Our target is the probable chemoreceptor glutamine deamidase CheD from Methanocella. The site is made mostly of loops, where a polar, charged stretch lies alongside a hydrophobic patch.

The target sequence is: MGDIAVARNAGILTIIGLGSCVGVALYYPKGRIGGLAHIMLPDSSRSRPGTVMEKYADVGLPTMVDRMKKLGADPIGMTARLVGGASMFKGPAGNGTGVFNIGESNVAACRNCLKAQKIRIAGEEVLGNKGRTMRFDLATGKIVVRYVDGVTLEL

We start from this nanobody: QVQLVESGGGLVQAGGSLRLSCAASRSDFSDMPVGWYRQAPGKQRELVADIITERTINYADSVKGRFTIARDNAKNTAYLQMNSLKPEDTAVYYCNAVEIGDIPKYLWGQGTQVTVSS

Predicted complex (target, then binder):
Amino acid sequence: MGDIAVARNAGILTIIGLGSCVGVALYYPKGRIGGLAHIMLPDSSRSRPGTVMEKYADVGLPTMVDRMKKLGADPIGMTARLVGGASMFKGPAGNGTGVFNIGESNVAACRNCLKAQKIRIAGEEVLGNKGRTMRFDLATGKIVVRYVDGVTLEL
Amino acid sequence: QVQLVESGGGLVQAGGSLRLSCAASRSDFSDMPVGWYRQAPGKQRELVADIITERTINYADSVKGRFTIARDNAKNTAYLQMNSLKPEDTAVYYCNAVEIGDIPKYLWGQGTQVTVSS
């Protein structure tokens, strides 16, 4: 699935160019099992034929959890890290409101879905107004966030 | 590029109702968040209502309980039902739609005038 990647033991999972979308990383350290989901919209209350449903927080996040469980992960032992959800453009009032702040809606939906799954959020680098790249190393569980200006931080 | 056309504006007395429509020329409109904004003379354009998804809908405090945003995906049309109109609702009303992506693309209509007389 283009919007979800799940793997074990080793590898780097990457999302390049997170703007209003949210990257959600789940890690189960006992088995080095990890997942990375690229969430574009907060919920899927209306389903349309042909839509890639994994882009919605309320479908994509449970799907990623289920795939990790099939590799041997236990949700109790998972932690989550969130990156993205920026407001890339100011709306007419000079701030992000309504459709100009979809990032905020995405972050809220991701938090709510993880709470419903009883998965602890161990870190966030969300909101703001800058694009980000998210790199998730399965061997270590480390996540590096890189901004377009070259600034990096470990999450 | 999606072209958005607003209609349904006009002159109405206070307490009256109008229903604005925002029609799109593209079938992928159903995947786009839609917002209604308004701009009175000498004021900044402000959010009135948006529908991000059918379960994520927001209203400005000044219109809550009086206005309802909806969409009809079969017709590629979004609506703003405006009830209990007040003179302060007088403005040009604009429809906005968003092509979702990491860098969203924002599409605007040309606007439709709503005038509420005392």

Numbering runs sequentially along each chain, with no antibody scheme. Every structure and outcome here is a model's prediction, plausible but unverified by experiment. Each mutation is made on the best design so far, which we call the reference.

## Trial 1: Thr53→His

We begin in the binder's CDR2, where Thr53 rests against the target's Pro42 and Asp43 and hydrogen-bonds to the aspartate. For binding, Thr53→His is predicted to be harmful. The model cannot place the variant reliably, perhaps because the ring needs more room than this spot offers.

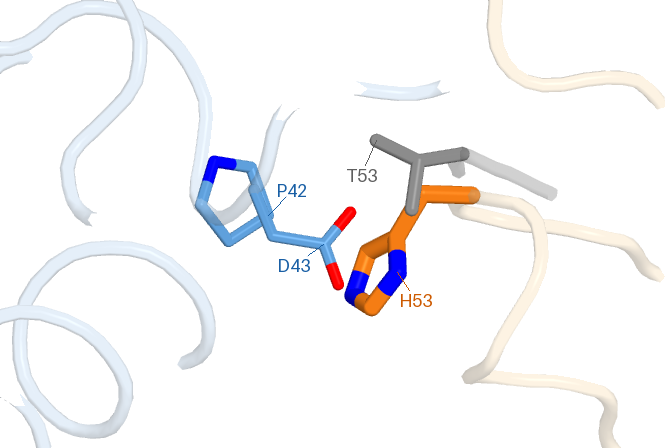
Thr53→His beside the target's Pro42 and Asp43, with the old side chain gray, the new one orange and target residues blue. Only one of the repeated predictions is pictured each time, with dashes for its possible hydrogen bonds; the discussion ignores those that don't recur across predictions.

## Trial 2: Tyr106→Met

Over in CDR3, Tyr106 lies against the target's hydrophobic Phe89, Val99 and Phe100. Under Tyr106→Met, predicted binding is preserved. Methionine keeps both phenylalanines, although it loses Val99, and the binder's Asp102 and Ile103 lose their contacts. Apparently an aromatic ring is optional here.

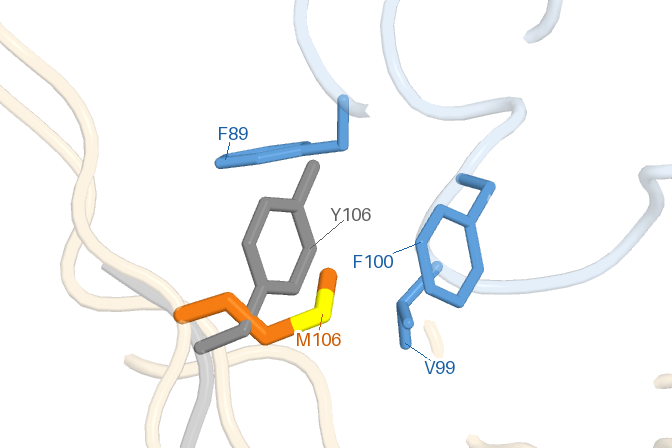
Tyr106→Met with the target's Phe89, Val99 and Phe100.

## Trial 3: Thr53→Arg

Thr53→Arg puts a positive charge in place of the hydroxyl that bonds to the target's Asp43. Of the reference and this variant, the better predicted binder is the reference. No dependable pose emerges. You might expect a salt bridge, but arginine is probably too long to fit.

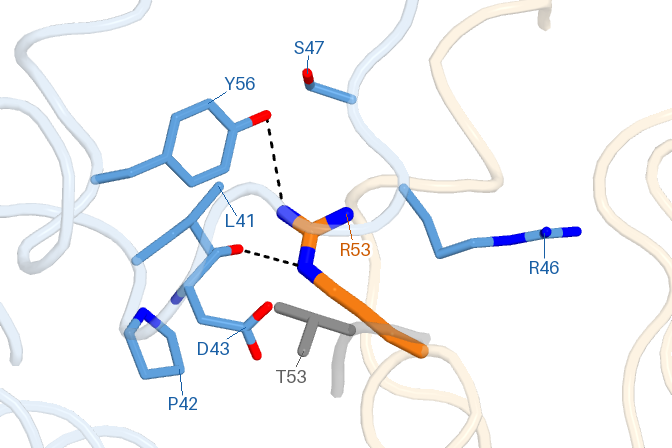
Thr53→Arg among target residues including Pro42, Asp43 and Arg46.

## Trial 4: Thr53→Ser

Now we remove just a methyl group from that threonine beside the target's Pro42 and Asp43. Following Thr53→Ser, the target is expected to be bound about as well as by the reference. Serine keeps both contacts and the hydrogen bond, which suggests that a small hydroxyl side chain is enough. We stay with threonine.

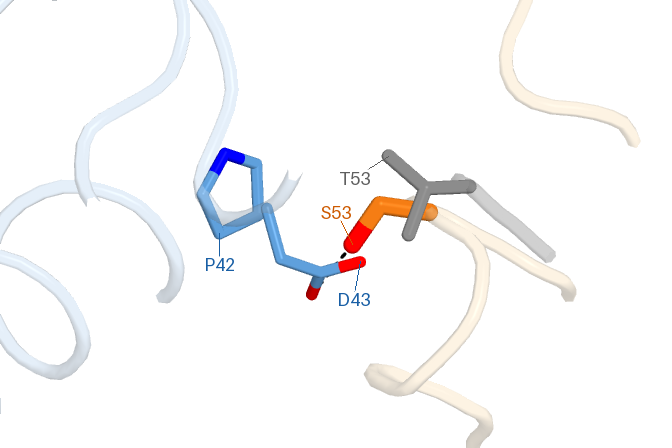
Thr53→Ser with the target's Pro42 and Asp43.

## Trial 5: Ile103→Val

Ile103, in CDR3, touches the target's Phe89. According to the model, Ile103→Val leaves binding essentially unaffected. The shorter valine makes no lasting contact, so that touch probably contributes little.

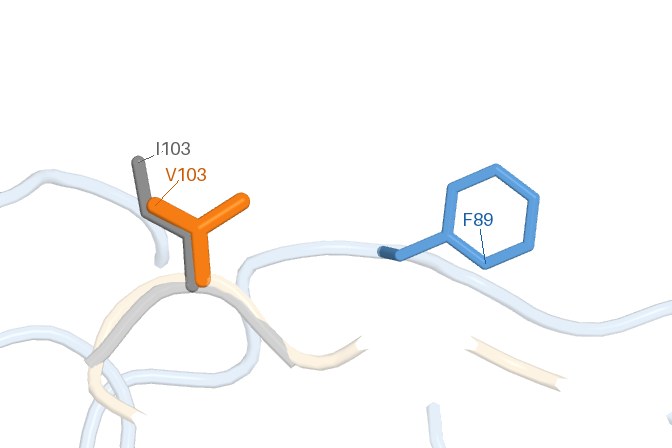
Ile103→Val near the target's Phe89.

## Trial 6: Thr56→Ser

CDR2 offers the target's Asp43 another hydrogen bond, from Thr56. The model finds Thr56→Ser harmful to binding and settles on no clear pose. Since serine still has a hydroxyl, the missing methyl may matter for packing or for orienting that group.

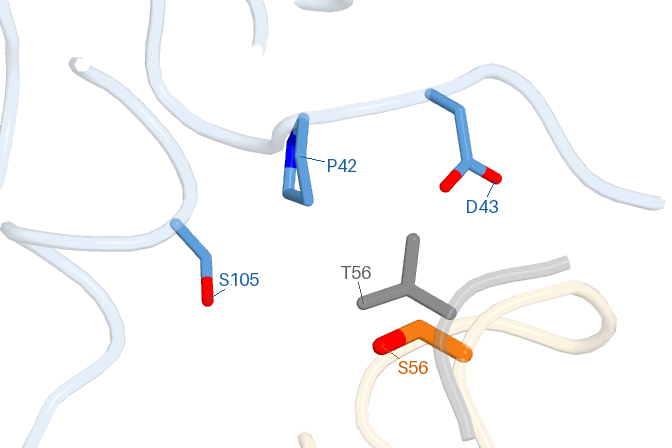
Thr56→Ser with the target's Pro42, Asp43 and Ser105.

## Trial 7: Glu54→Lys

The binder's Glu54 sits against the target's Ser45 and hydrogen-bonds to the backbone of Arg46. Under Glu54→Lys, computed binding is impaired. The pose becomes uncertain, plausibly because we have brought a positive charge up to an arginine-bearing loop.

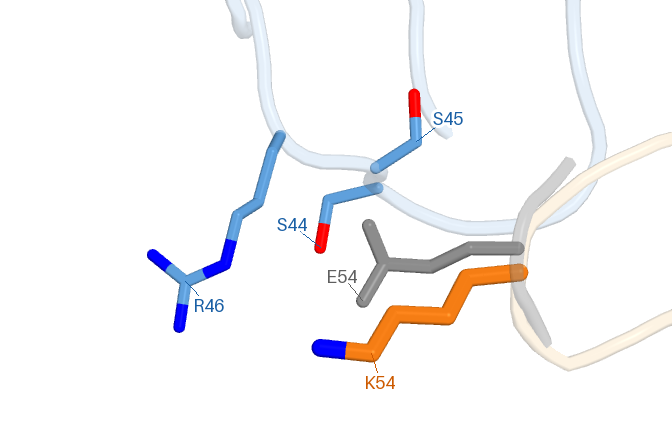
Glu54→Lys with the target's Ser44, Ser45 and Arg46.

## Trial 8: Tyr106→Gln

Tyr106→Gln sets a polar amide where the ring meets the target's Phe89, Val99 and Phe100. Of the two designs, the model's choice for binding is the variant, which becomes our reference.

Glutamine retains only Phe89, and the binder's Tyr37, Ile52 and Ile103 each lose a contact too. Those losses don't explain the gain. The binder may sit differently, but size alone is an unlikely reason, since methionine brings no benefit.

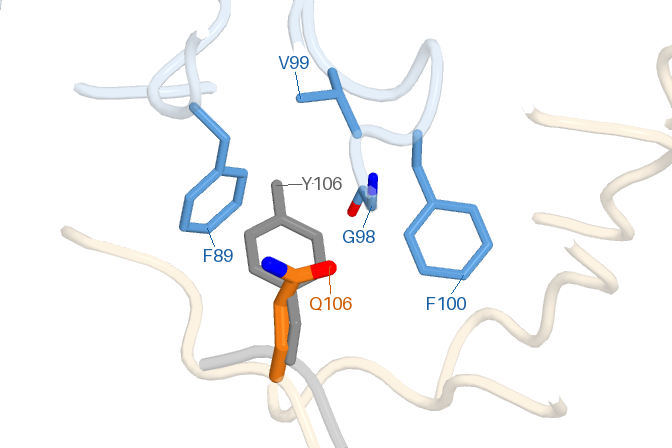
Tyr106→Gln with the target's Phe89, Val99 and Phe100.

## Trial 9: Thr56→Tyr

In this reference, Thr56 touches the target's Pro42 as well as bonding to Asp43. Following Thr56→Tyr, we predict binding about as good as before.

The ring gives up the hydrogen bond but covers Pro42 and reaches the target's Ser105 and Ala109. Elsewhere, the binder's Asp31 and Asn73 gain polar contacts, while its Arg55 loses a salt bridge to the target's Asp58. These changes may cancel out, and threonine stays.

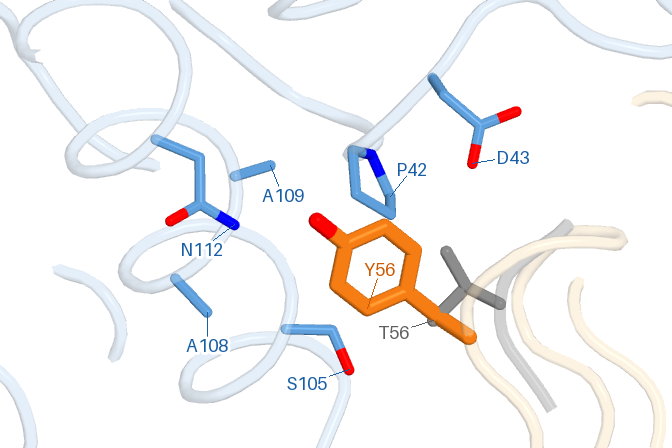
Thr56→Tyr among target residues including Pro42, Asp43, Ser105 and Ala109.

## Trial 10: Asn96→Phe

At the base of CDR3, Asn96 lies against the target's Phe100. According to the model, Asn96→Phe decreases binding. We get no trustworthy pose. Two aromatic rings can pair well, but there may be no space for another here.

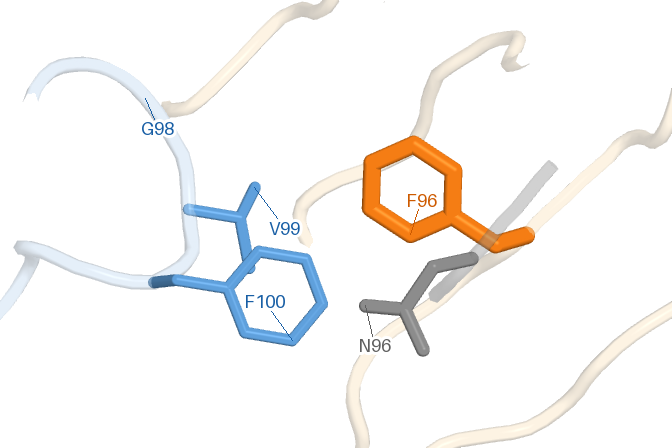
Asn96→Phe with the target's Gly98, Val99 and Phe100.

## Trial 11: Pro104→Ala

Pro104, further along CDR3, leans on the target's Phe89. For predicted binding, Pro104→Ala is inconsequential. Alanine has no persistent contact with the target, so neither proline's packing nor its rigidity seems essential.

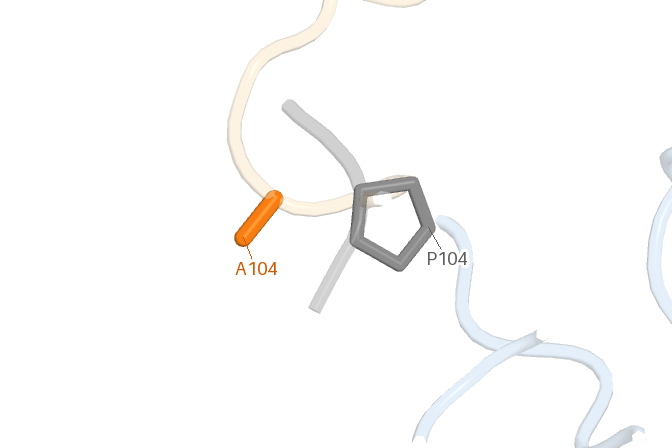
Pro104→Ala, with the old binder laid onto the new pose and no target residue close enough to draw.

## Trial 12: Asp102→Gly

The binder's Asp102 now touches the target's Met1, hydrogen-bonds to His38 and pairs backbone to backbone with Gly19. Under Asp102→Gly, modelled binding is preserved. Glycine keeps none of this, so perhaps those bonds are worth little more than bonds to water.

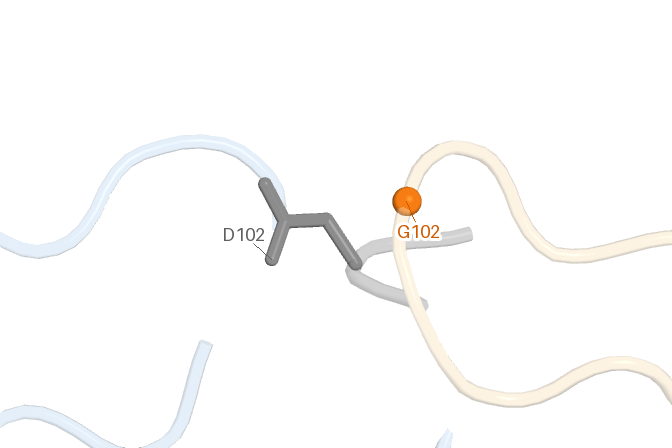
Asp102→Gly, with the old binder laid onto the new pose and no target residue within drawing range.

## Trial 13: Ser30→Asp

We move to CDR1, where Ser30 only grazes the target's Arg48. Between the reference and the Ser30→Asp variant, the stronger predicted binder is the variant, so we carry it forward alongside Gln106.

Asp30 takes over the salt bridge to Arg48 from its neighbor Asp31, which turns to the target's Lys55, Tyr56 and Leu41. The likely benefit is that two positive target residues now each have an acidic partner.

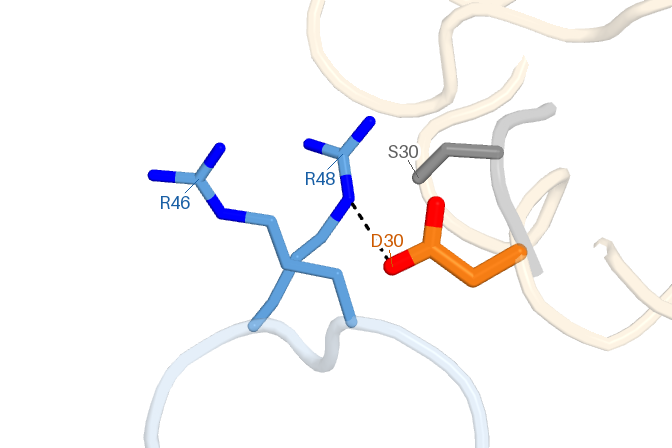
Ser30→Asp with the target's Arg46 and Arg48.

## Trial 14: Thr53→Asn

Thr53 now nestles against the target's Leu41, Pro42 and Asp43, with its hydrogen bond intact. Following Thr53→Asn, the target is expected to be bound far worse than by the reference. The model finds no convincing arrangement. Asparagine can donate a hydrogen bond, but its longer, flat amide probably cannot stand in for the hydroxyl.

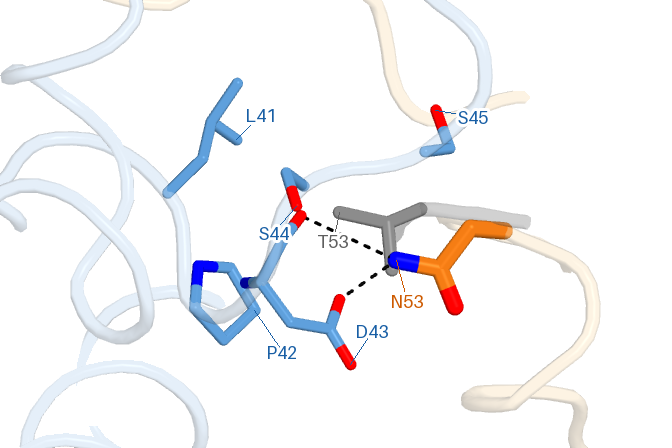
Thr53→Asn beside the target's loop from Leu41 to Ser45.

## Trial 15: Thr53→Trp

Thr53→Trp brings a double ring to the same threonine's place against the target's Leu41, Pro42 and Asp43. According to the model, it decreases binding sharply. The pose is unresolved, and crowding is the likely cause, as with the other larger replacements.

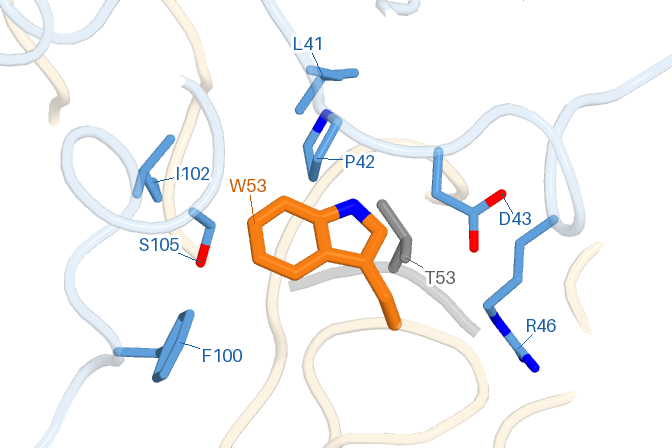
Thr53→Trp among target residues including Leu41, Pro42, Asp43 and Ile102.

## Trial 16: Pro104→Glu

In the current reference, Pro104 contacts the target's Met88 and Phe89. For binding, Pro104→Glu is predicted to be beneficial, and we keep it.

Glutamate still touches Phe89 and hydrogen-bonds to both the side chain and backbone of the target's Ser20, while the binder's Ile52 and Asn96 lose contact with Phe100. Since alanine makes no difference on an earlier reference, the new bonds are a likelier explanation than removing proline.

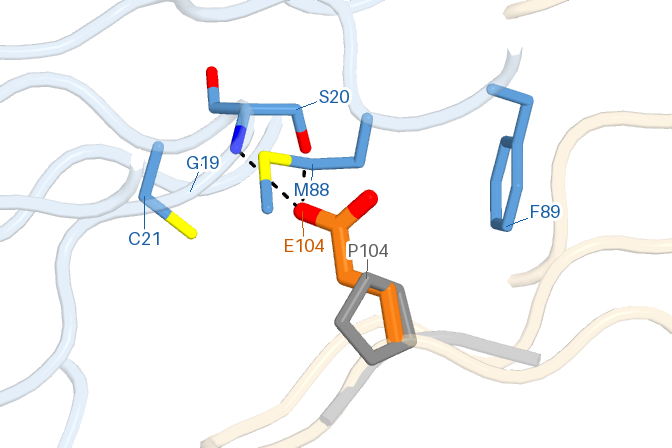
Pro104→Glu with target residues including Ser20, Met88 and Phe89.

## What this target wants

The best design combines Ser30→Asp, Pro104→Glu and Tyr106→Gln. It has a confidently modelled interface and is predicted to bind far better than our starting nanobody.

Its sequence is: QVQLVESGGGLVQAGGSLRLSCAASRSDFDDMPVGWYRQAPGKQRELVADIITERTINYADSVKGRFTIARDNAKNTAYLQMNSLKPEDTAVYYCNAVEIGDIEKQLWGQGTQVTVSS

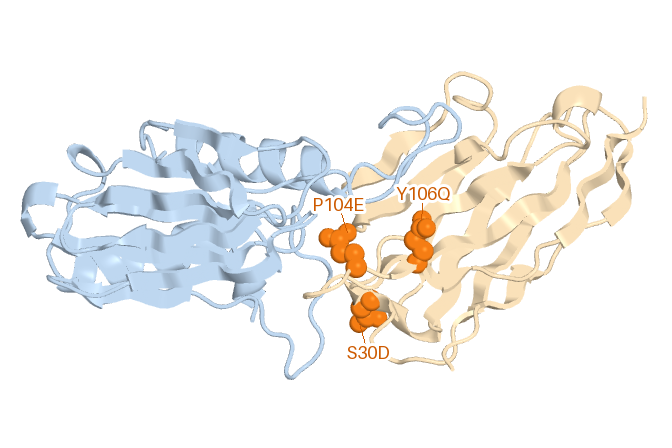
The whole final complex, with the target pale blue, the binder pale orange and the side chains changed from the start as orange spheres.

So what do the predictions favor? They favor acids facing the target's positive charges: the binder's Asp30 at Arg48, Asp31 at Lys55 and Glu54 at Arg46. Around the target's Asp43, they favor threonine or serine at binder position 53, and threonine or tyrosine at 56, with the binder's Arg55 forming salt bridges to Asp43 and Asp58.

In CDR3, they favor glutamate at 104, reaching the target's Ser20, and glutamine at 106, beside Phe89, while 102 and 103 tolerate smaller side chains. The binder's Pro33, Leu47, Ile52, Val98 and Ile100 supply hydrophobic packing across the target's Leu41, Phe89, Phe100 and Ile102, though no trial tests them.

And in the binder, the predictions argue against lysine at 54, serine at 56, phenylalanine at 96 and, above all, side chains larger than threonine at 53.